# Antibody variants against a bacterial ribbon-helix-helix domain-containing protein

Target sequence: MEKRSVSLAGHRTSVALEPEFWQAIDEIAAERGVSLAGLIAEIDRSRDETNLASALRLMVLARYRPSPGTGD

Starting antibody Fv, numbered sequentially along each chain: VH: QVQLVQSGAEVKKPGASVKVSCKAFGYTFTRYSIHWVRQAPGQGLEWVGWIITFFDNARYAQKFQGRVTMTRDTSISTAYMELSRLRSDDTAVYYCARSYSSSGSILLDYWGQGTMVTVSS VL: DIQMTQSPSSVSASVGDRVTIACQASQSISNYLNWYQQRPGKAPQLLIYKASTLQSGVPSRFSGSGSGTDFTLTINSLQPEDFATYYCQQSLKVPLTFGGGTKLEIK

In silico complex, binder last:
Amino acid sequence: MEKRSVSLAGHRTSVALEPEFWQAIDEIAAERGVSLAGLIAEIDRSRDETNLASALRLMVLARYRPSPGTGD
Amino acid sequence: QVQLVQSGAEVKKPGASVKVSCKAFGYTFTRYSIHWVRQAPGQGLEWVGWIITFFDNARYAQKFQGRVTMTRDTSISTAYMELSRLRSDDTAVYYCARSYSSSGSILLDYWGQGTMVTVSS
Amino acid sequence: DIQMTQSPSSVSASVGDRVTIACQASQSISNYLNWYQQRPGKAPQLLIYKASTLQSGVPSRFSGSGSGTDFTLTINSLQPEDFATYYCQQSLKVPLTFGGGTKLEIK
Repeated sequence: MEKRSVSLAGHRTSVALEPEFWQAIDEIAAERGVSLAGLIAEIDRSRDETNLASALRLMVLARYRPSPGTGD
Repeated sequence: QVQLVQSGAEVKKPGASVKVSCKAFGYTFTRYSIHWVRQAPGQGLEWVGWIITFFDNARYAQKFQGRVTMTRDTSISTAYMELSRLRSDDTAVYYCARSYSSSGSILLDYWGQGTMVTVSS
Repeated sequence: DIQMTQSPSSVSASVGDRVTIACQASQSISNYLNWYQQRPGKAPQLLIYKASTLQSGVPSRFSGSGSGTDFTLTINSLQPEDFATYYCQQSLKVPLTFGGGTKLEIK
């Protein structure tokens, strides 16, 4: 588990994720051209009932899940 | 202790393909992405793309889309870049580099020694 | 794509000199800027990340500054091993892009 602190809505929030997920989140932020804090703030605003760490993991899984029936 | 060791130099004709390997040592291979960066003789650095080794997912610079494939084999801690339909302007040293990320900043902290790919008729 | 412009393209200097290398991004990249050193015939090596943070093992004579679009690498008291080409690289947005390089030569 790797912990990072980010500023959300004027306060600092700490998020712990596996290093593999942090790597993917940083690369998703780069794909979108946004800061890490900006991406996390977007996910925080759009999550329903899931905690922030779970919402971030789900975003990563959705981004990198292979499509059924496609090769490779 | 961290080391990336690339395959040897290649000479190819236009229209051929090349596959360069990059074997990782001294760290947990799936915890870091591998980027590929090339440098034409006497020129600067050009990002080709990356592969997220844990998720087996690759992204390429637009210029290479359709001609490059990045793969990996986690059982031997090795990443690969294959470039097809080679042209003379693909002549370059091709580097693999490990991606370390720190609070959203993607940085290339360890580089392979480079693989010279020469494309000539 | 974010273009990175380095200046000067080359500089001649003597051991002991202070050298400043500039890097400009075509749009704001906040502090998402890295610096690399490439000695002749070698792979690049990371010097600085997040504009101003020195990589482990990098001598304190290297420093980086800047935010937004304008960035500077400074080498204080130049040493013989510092004669190399220096590249900036933005890490905000894919494709990751490098400056054209600044070659530092012995005078």

All structures and effects on binding described here are computed predictions, not laboratory measurements.

## Heavy-chain R31Q

Heavy-chain R31, in CDR-H1, rests against target P19 and is changed to glutamine. The variant is predicted to bind about as well as the starting design, which remains the best design so far. Q31 touches target P19 and E20, while light-chain Y32 loses a hydrogen bond to the target L36 backbone. A long, neutral side chain seems an adequate substitute here.

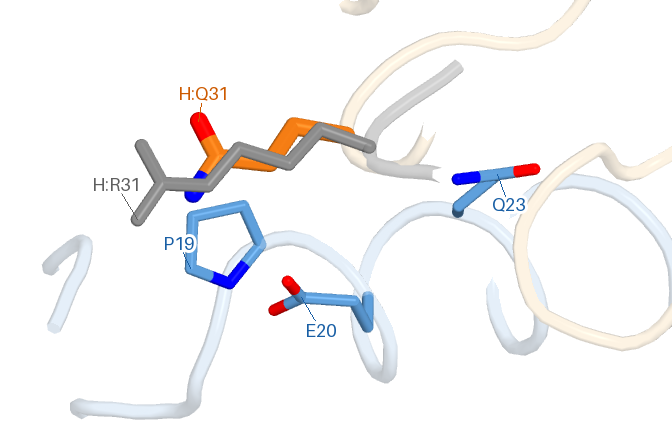
Heavy-chain R31Q, with the old side chain in gray, the new one in orange and target P19, E20 and Q23 in blue. Throughout, dashed lines are the polar contacts of just the one model drawn; the description keeps to bonds found in a majority of the models.

## Heavy-chain G104R

In CDR-H3, arginine replaces heavy-chain G104, whose backbone hydrogen-bonds to target D26. Predicted binding is essentially unchanged, and the glycine stays. R104 trades that bond for packing against target L36. Contacts with target A24 and R4 appear elsewhere, but light-chain Y32 lets go of target S35 and L36, so gains and losses may cancel.

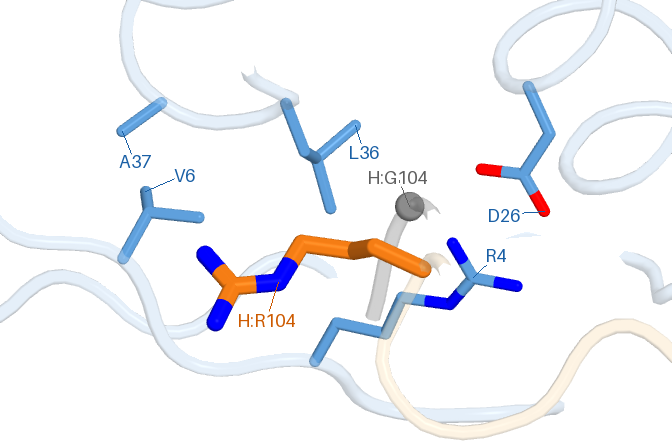
Heavy-chain G104R with target R4, D26 and L36.

## Heavy-chain S33Q

Heavy-chain S33, in CDR-H1, hydrogen-bonds to Q23 and E27 on a target helix. With glutamine in its place, the variant is inferior by the score and is set aside. No reliable bound arrangement emerges, so the new contacts are unknown. Possibly glutamine is too long for a position this close to the helix.

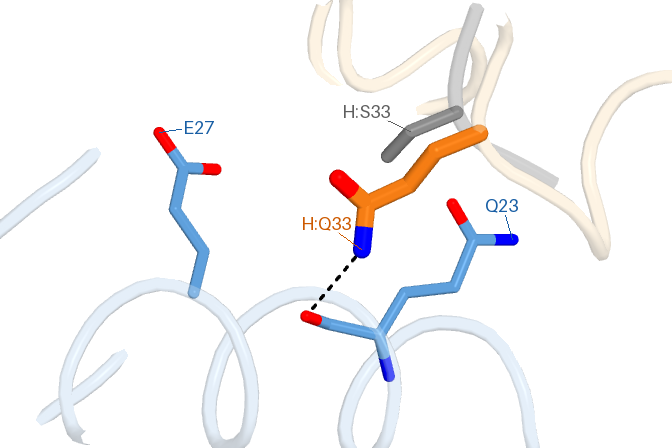
Heavy-chain S33Q with target Q23 and E27.

## Heavy-chain D56G / light-chain L96F

This variant puts glycine at heavy-chain D56 in CDR-H2 and phenylalanine at light-chain L96 in CDR-L3, neither of which consistently touches the target. It is predicted to bind far better, and both mutations are carried forward.

Light-chain F96 now reaches target A30, and heavy-chain R59 gains a salt bridge to target E27, while heavy-chain G56 makes no lasting contact. The ring may fill space beside the small alanine, and removing aspartate may relax the loop or ease repulsion from the acidic helix. Neither mutation is tested alone, so the credit cannot be assigned.

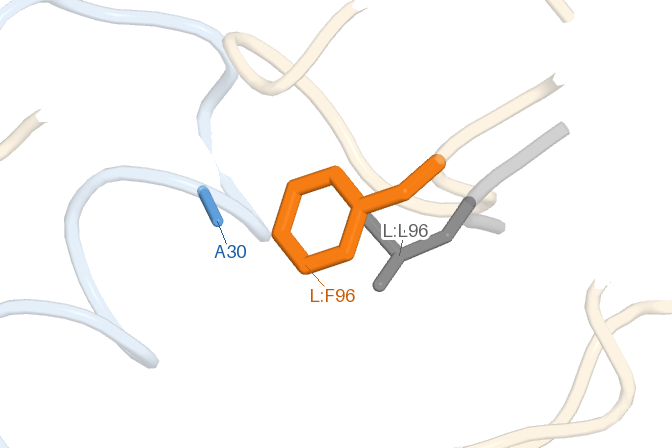
Light-chain L96F with target A30.

## Heavy-chain R31N

In the best design so far, heavy-chain R31 touches target P19 and also forms a salt bridge with target E20. Changing it to asparagine gives a variant that is far inferior by the score, so arginine stays. The antibody cannot be placed on the target with confidence. Asparagine lacks the charge for the salt bridge and, being shorter than glutamine, may also lack the necessary reach.

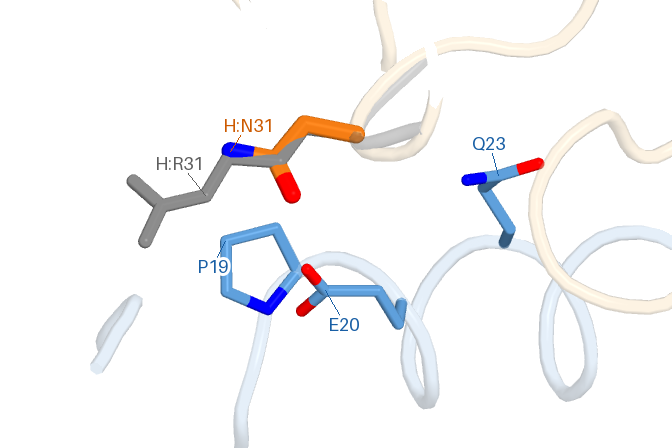
Heavy-chain R31N, laid onto the earlier design's pose, with target P19, E20 and Q23.

## Heavy-chain N57F

Heavy-chain N57, in CDR-H2, lies against target Y64 and becomes phenylalanine. The variant is predicted to bind worse and is dropped. F57 still lies against that tyrosine, with no new partner. The contacts do not explain the decline, but they show that pairing aromatic rings does not guarantee a gain.

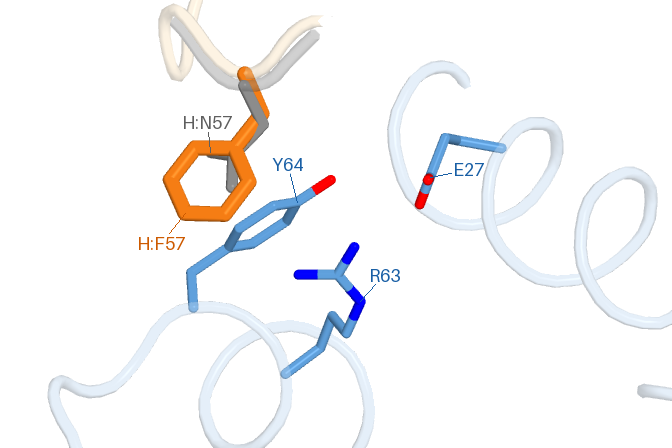
Heavy-chain N57F with target E27, R63 and Y64.

## Heavy-chain F54T

Threonine replaces heavy-chain F54, a CDR-H2 residue that leans on target E20. By the score, the result is inferior, and phenylalanine is retained. T54 has no persistent target contact. Other heavy-chain residues lose contacts with target P19 and Q23 and gain some with D26, E27 and E31. The large ring probably helps seat the antibody at the start of this helix.

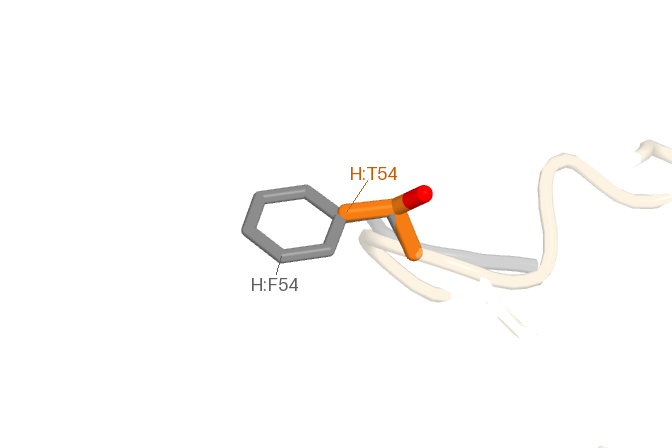
Heavy-chain F54T, with the old binder laid onto the new pose and no target residue close enough to draw.

## Heavy-chain R31T

Heavy-chain R31, the partner of target P19 and E20, now becomes threonine. This variant is predicted to bind worse and is not kept. T31 preserves the contact with P19 but not the salt bridge to E20. Together, the mutations here suggest that length matters: short asparagine and threonine both fall behind, whereas glutamine is tolerated, albeit in the starting design, which lacks that bridge.

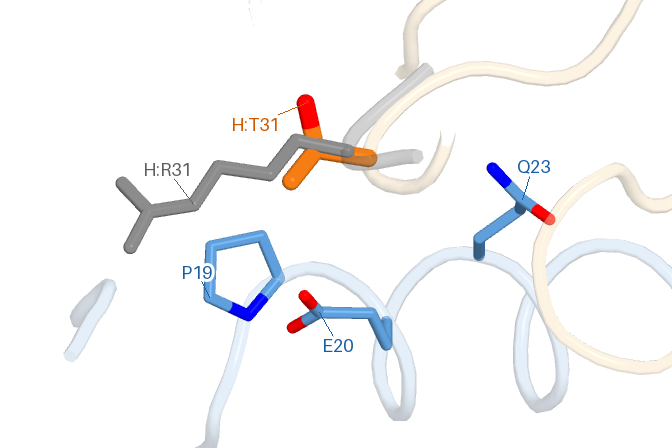
Heavy-chain R31T with target P19, E20 and Q23.

## Heavy-chain S103N

Heavy-chain S103, in CDR-H3, only grazes target R4 and L36. With asparagine there, the variant is superior by the score and becomes the best design so far. N103 packs against R4 and hydrogen-bonds to the backbone of S5, both on a target strand. The longer amide side chain likely spans a gap that the serine hydroxyl cannot.

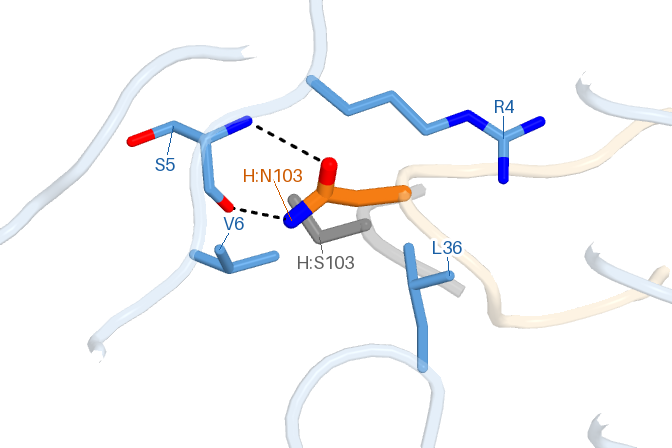
Heavy-chain S103N with target R4, S5, V6 and L36.

## Heavy-chain F55T

Heavy-chain F55, in CDR-H2, nestles among the helical target residues A24, V60 and Y64. A variant with threonine here is predicted to bind far worse and is discarded. Of those partners, T55 keeps only Y64, adding a backbone-to-backbone hydrogen bond with target S67. Heavy-chain N103 also loses its hold on the target strand. Threonine appears too small and polar to cover this largely hydrophobic patch.

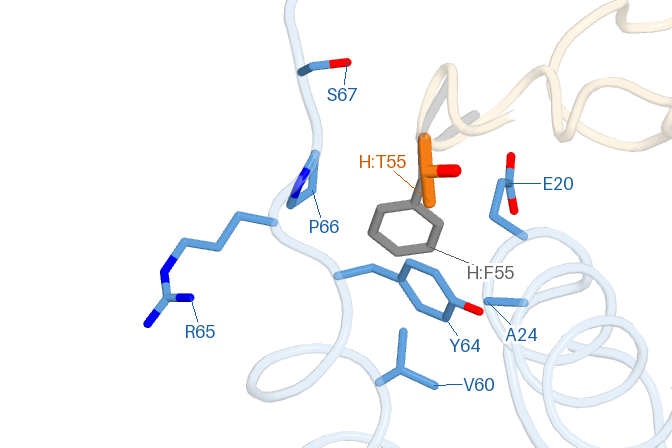
Heavy-chain F55T with target A24, V60, Y64 and S67.

## Light-chain Y32F

Light-chain Y32, in CDR-L1, touches S35 in a target loop, and mutation to phenylalanine removes just its hydroxyl. The two designs are about level by the score, so tyrosine stays. F32 makes the same contact, suggesting that the hydroxyl contributes little in this design.

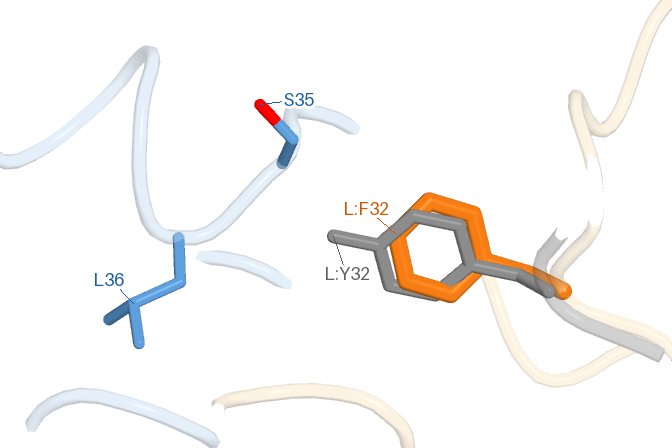
Light-chain Y32F with target S35 and L36.

## Heavy-chain I52H

Histidine takes the place of heavy-chain I52, which sits in CDR-H2 against target Q23 and E27. The variant is predicted to bind better, making it the best design so far.

H52 hydrogen-bonds to the target E20 backbone and packs against E20, Q23, A24 and Y64. Its flat, polar ring probably suits this mixed surface because it can both pack and hydrogen-bond, whereas isoleucine can only pack. Elsewhere, heavy-chain F55 reaches target L61 and heavy-chain framework R72 forms a salt bridge with target D72, although heavy-chain T30 and S33 lose hydrogen bonds to target Q23.

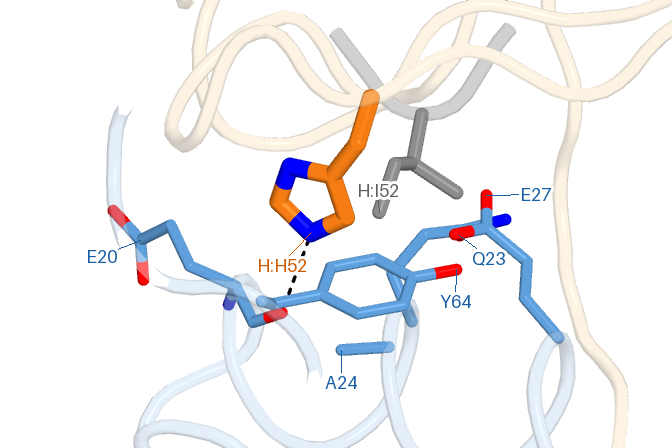
Heavy-chain I52H with target E20, Q23, A24, E27 and Y64.

## Heavy-chain F55L/G104D

Heavy-chain F55, now against target F21, V60, L61 and Y64, becomes leucine, while heavy-chain G104, which brushes target R4, D26 and L36, becomes aspartate. The pair is inferior by the score and is not adopted.

The antibody shifts on the target. L55 retains only Y64, and D104 packs against L36 and hydrogen-bonds to its backbone. Reduced hydrophobic packing is a plausible cause, in keeping with heavy-chain F55T, but the effect of the aspartate cannot be separated out.

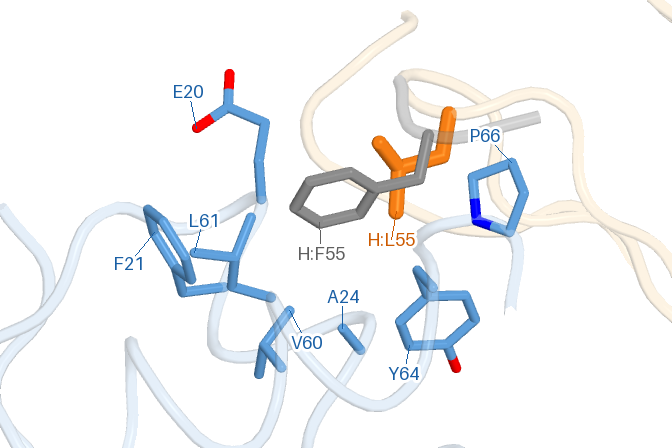
Heavy-chain F55L with target F21, V60, L61 and Y64.

## Heavy-chain S33Y/S99T

Heavy-chain S33 touches target Q23 and hydrogen-bonds to E27, while heavy-chain S99, in CDR-H3, hydrogen-bonds to that same Q23. With tyrosine and threonine in their respective places, the variant is predicted to bind far worse, and both serines stay.

Y33 still engages Q23 and E27, but T99 loses its bond, and heavy-chain F55 withdraws from target F21 and L61. Added bulk may disturb the close fit along the helix. That would agree with heavy-chain S33Q, although either mutation could be responsible here.

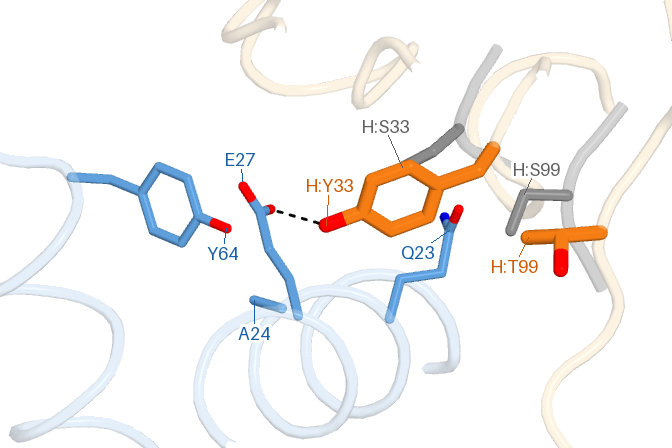
Heavy-chain S33Y/S99T with target Q23, A24, E27 and Y64.

## Heavy-chain F55Q/N57L

Glutamine replaces heavy-chain F55 on the target's hydrophobic patch, and leucine replaces heavy-chain N57 beside target Y64. By the score this combination is far inferior, and neither mutation is kept. Q55 touches only Y64, L57 touches R63 and Y64, and heavy-chain H52 loses its contacts with target E20. A polar amide is probably a poor match for the patch, though the leucine may share the blame.

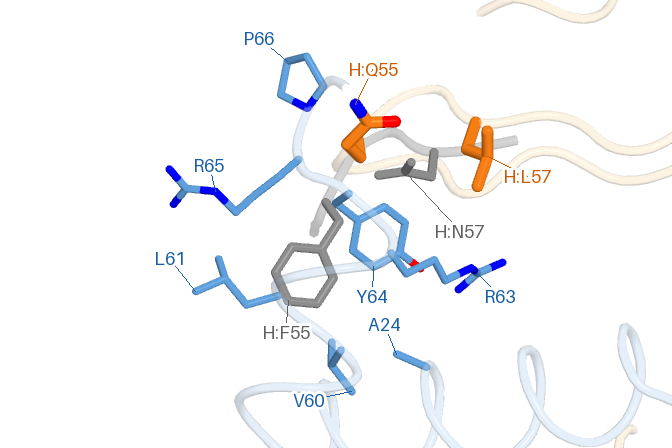
Heavy-chain F55Q/N57L with target V60, L61, R63 and Y64.

## Heavy-chain S101K

Heavy-chain S101, in CDR-H3, sits against target D26 and hydrogen-bonds to it. The lysine variant is predicted to bind far worse, so serine remains. K101 leaves D26 for a salt bridge with target E2 and packing against P19, W22 and Q23. Although its charge complements aspartate, lysine seems too long to preserve the close interaction, and its new contacts apparently do not compensate.

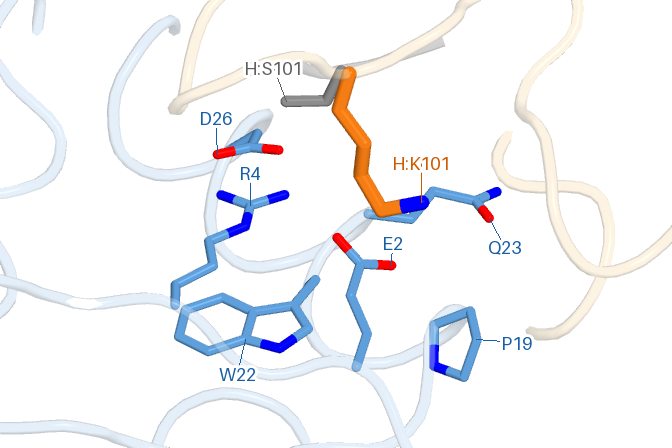
Heavy-chain S101K with target E2, P19, W22, Q23 and D26.

## Heavy-chain H52P/F55L

Heavy-chain H52, hydrogen-bonded to the target E20 backbone, becomes proline, and heavy-chain F55, on the hydrophobic patch, becomes leucine. The variant proves far inferior by the score and is set aside.

P52 merely skims target E27 and R63, and L55 again holds only Y64. Heavy-chain R31 and F54 also lose their packing against target P19 and E20. Proline cannot donate histidine's hydrogen bond and may distort CDR-H2, while leucine covers less of the patch, but their separate costs are unknown.

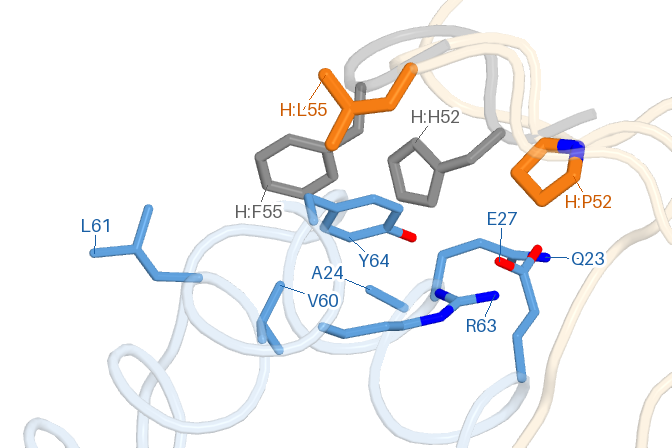
Heavy-chain H52P/F55L with target E27, V60, L61, R63 and Y64.

## The final design and what the target wants

The best design overall carries heavy-chain I52H/D56G/S103N and light-chain L96F, and is predicted to bind far better than the starting design, with a confidently modelled interface.

Final sequence: VH: QVQLVQSGAEVKKPGASVKVSCKAFGYTFTRYSIHWVRQAPGQGLEWVGWIHTFFGNARYAQKFQGRVTMTRDTSISTAYMELSRLRSDDTAVYYCARSYSSNGSILLDYWGQGTMVTVSS VL: DIQMTQSPSSVSASVGDRVTIACQASQSISNYLNWYQQRPGKAPQLLIYKASTLQSGVPSRFSGSGSGTDFTLTINSLQPEDFATYYCQQSLKVPFTFGGGTKLEIK

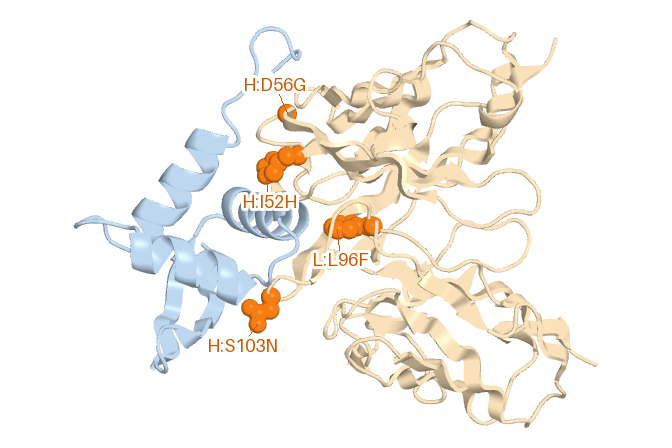
The whole final complex, with the target in pale blue, the antibody in pale orange and the side chains that differ from the start as orange spheres.

The predictions favor an antibody that fits closely along the target helix from P19 to E31 and covers the neighboring patch of F21, V60, L61 and Y64. On the heavy chain, that means a large aromatic residue at position 55 for the patch, another at 54 beside target E20, and a ring that can hydrogen-bond at 52. Heavy-chain position 31 prefers a long side chain, and an amide at 103 reaches the target strand. Small hydroxyl side chains at heavy-chain 33, 101 and possibly 99 suit target Q23, D26 and E27. Heavy-chain G56 and light-chain F96 are favored as a pair, with the ring against target A30.

Heavy-chain G104R and light-chain Y32F make little predicted difference. The predictions argue against shortening heavy-chain 31, removing the rings at heavy-chain 54 or 55, placing phenylalanine at heavy-chain 57, and enlarging the serines that face the helix, even when the larger residue offers a new salt bridge.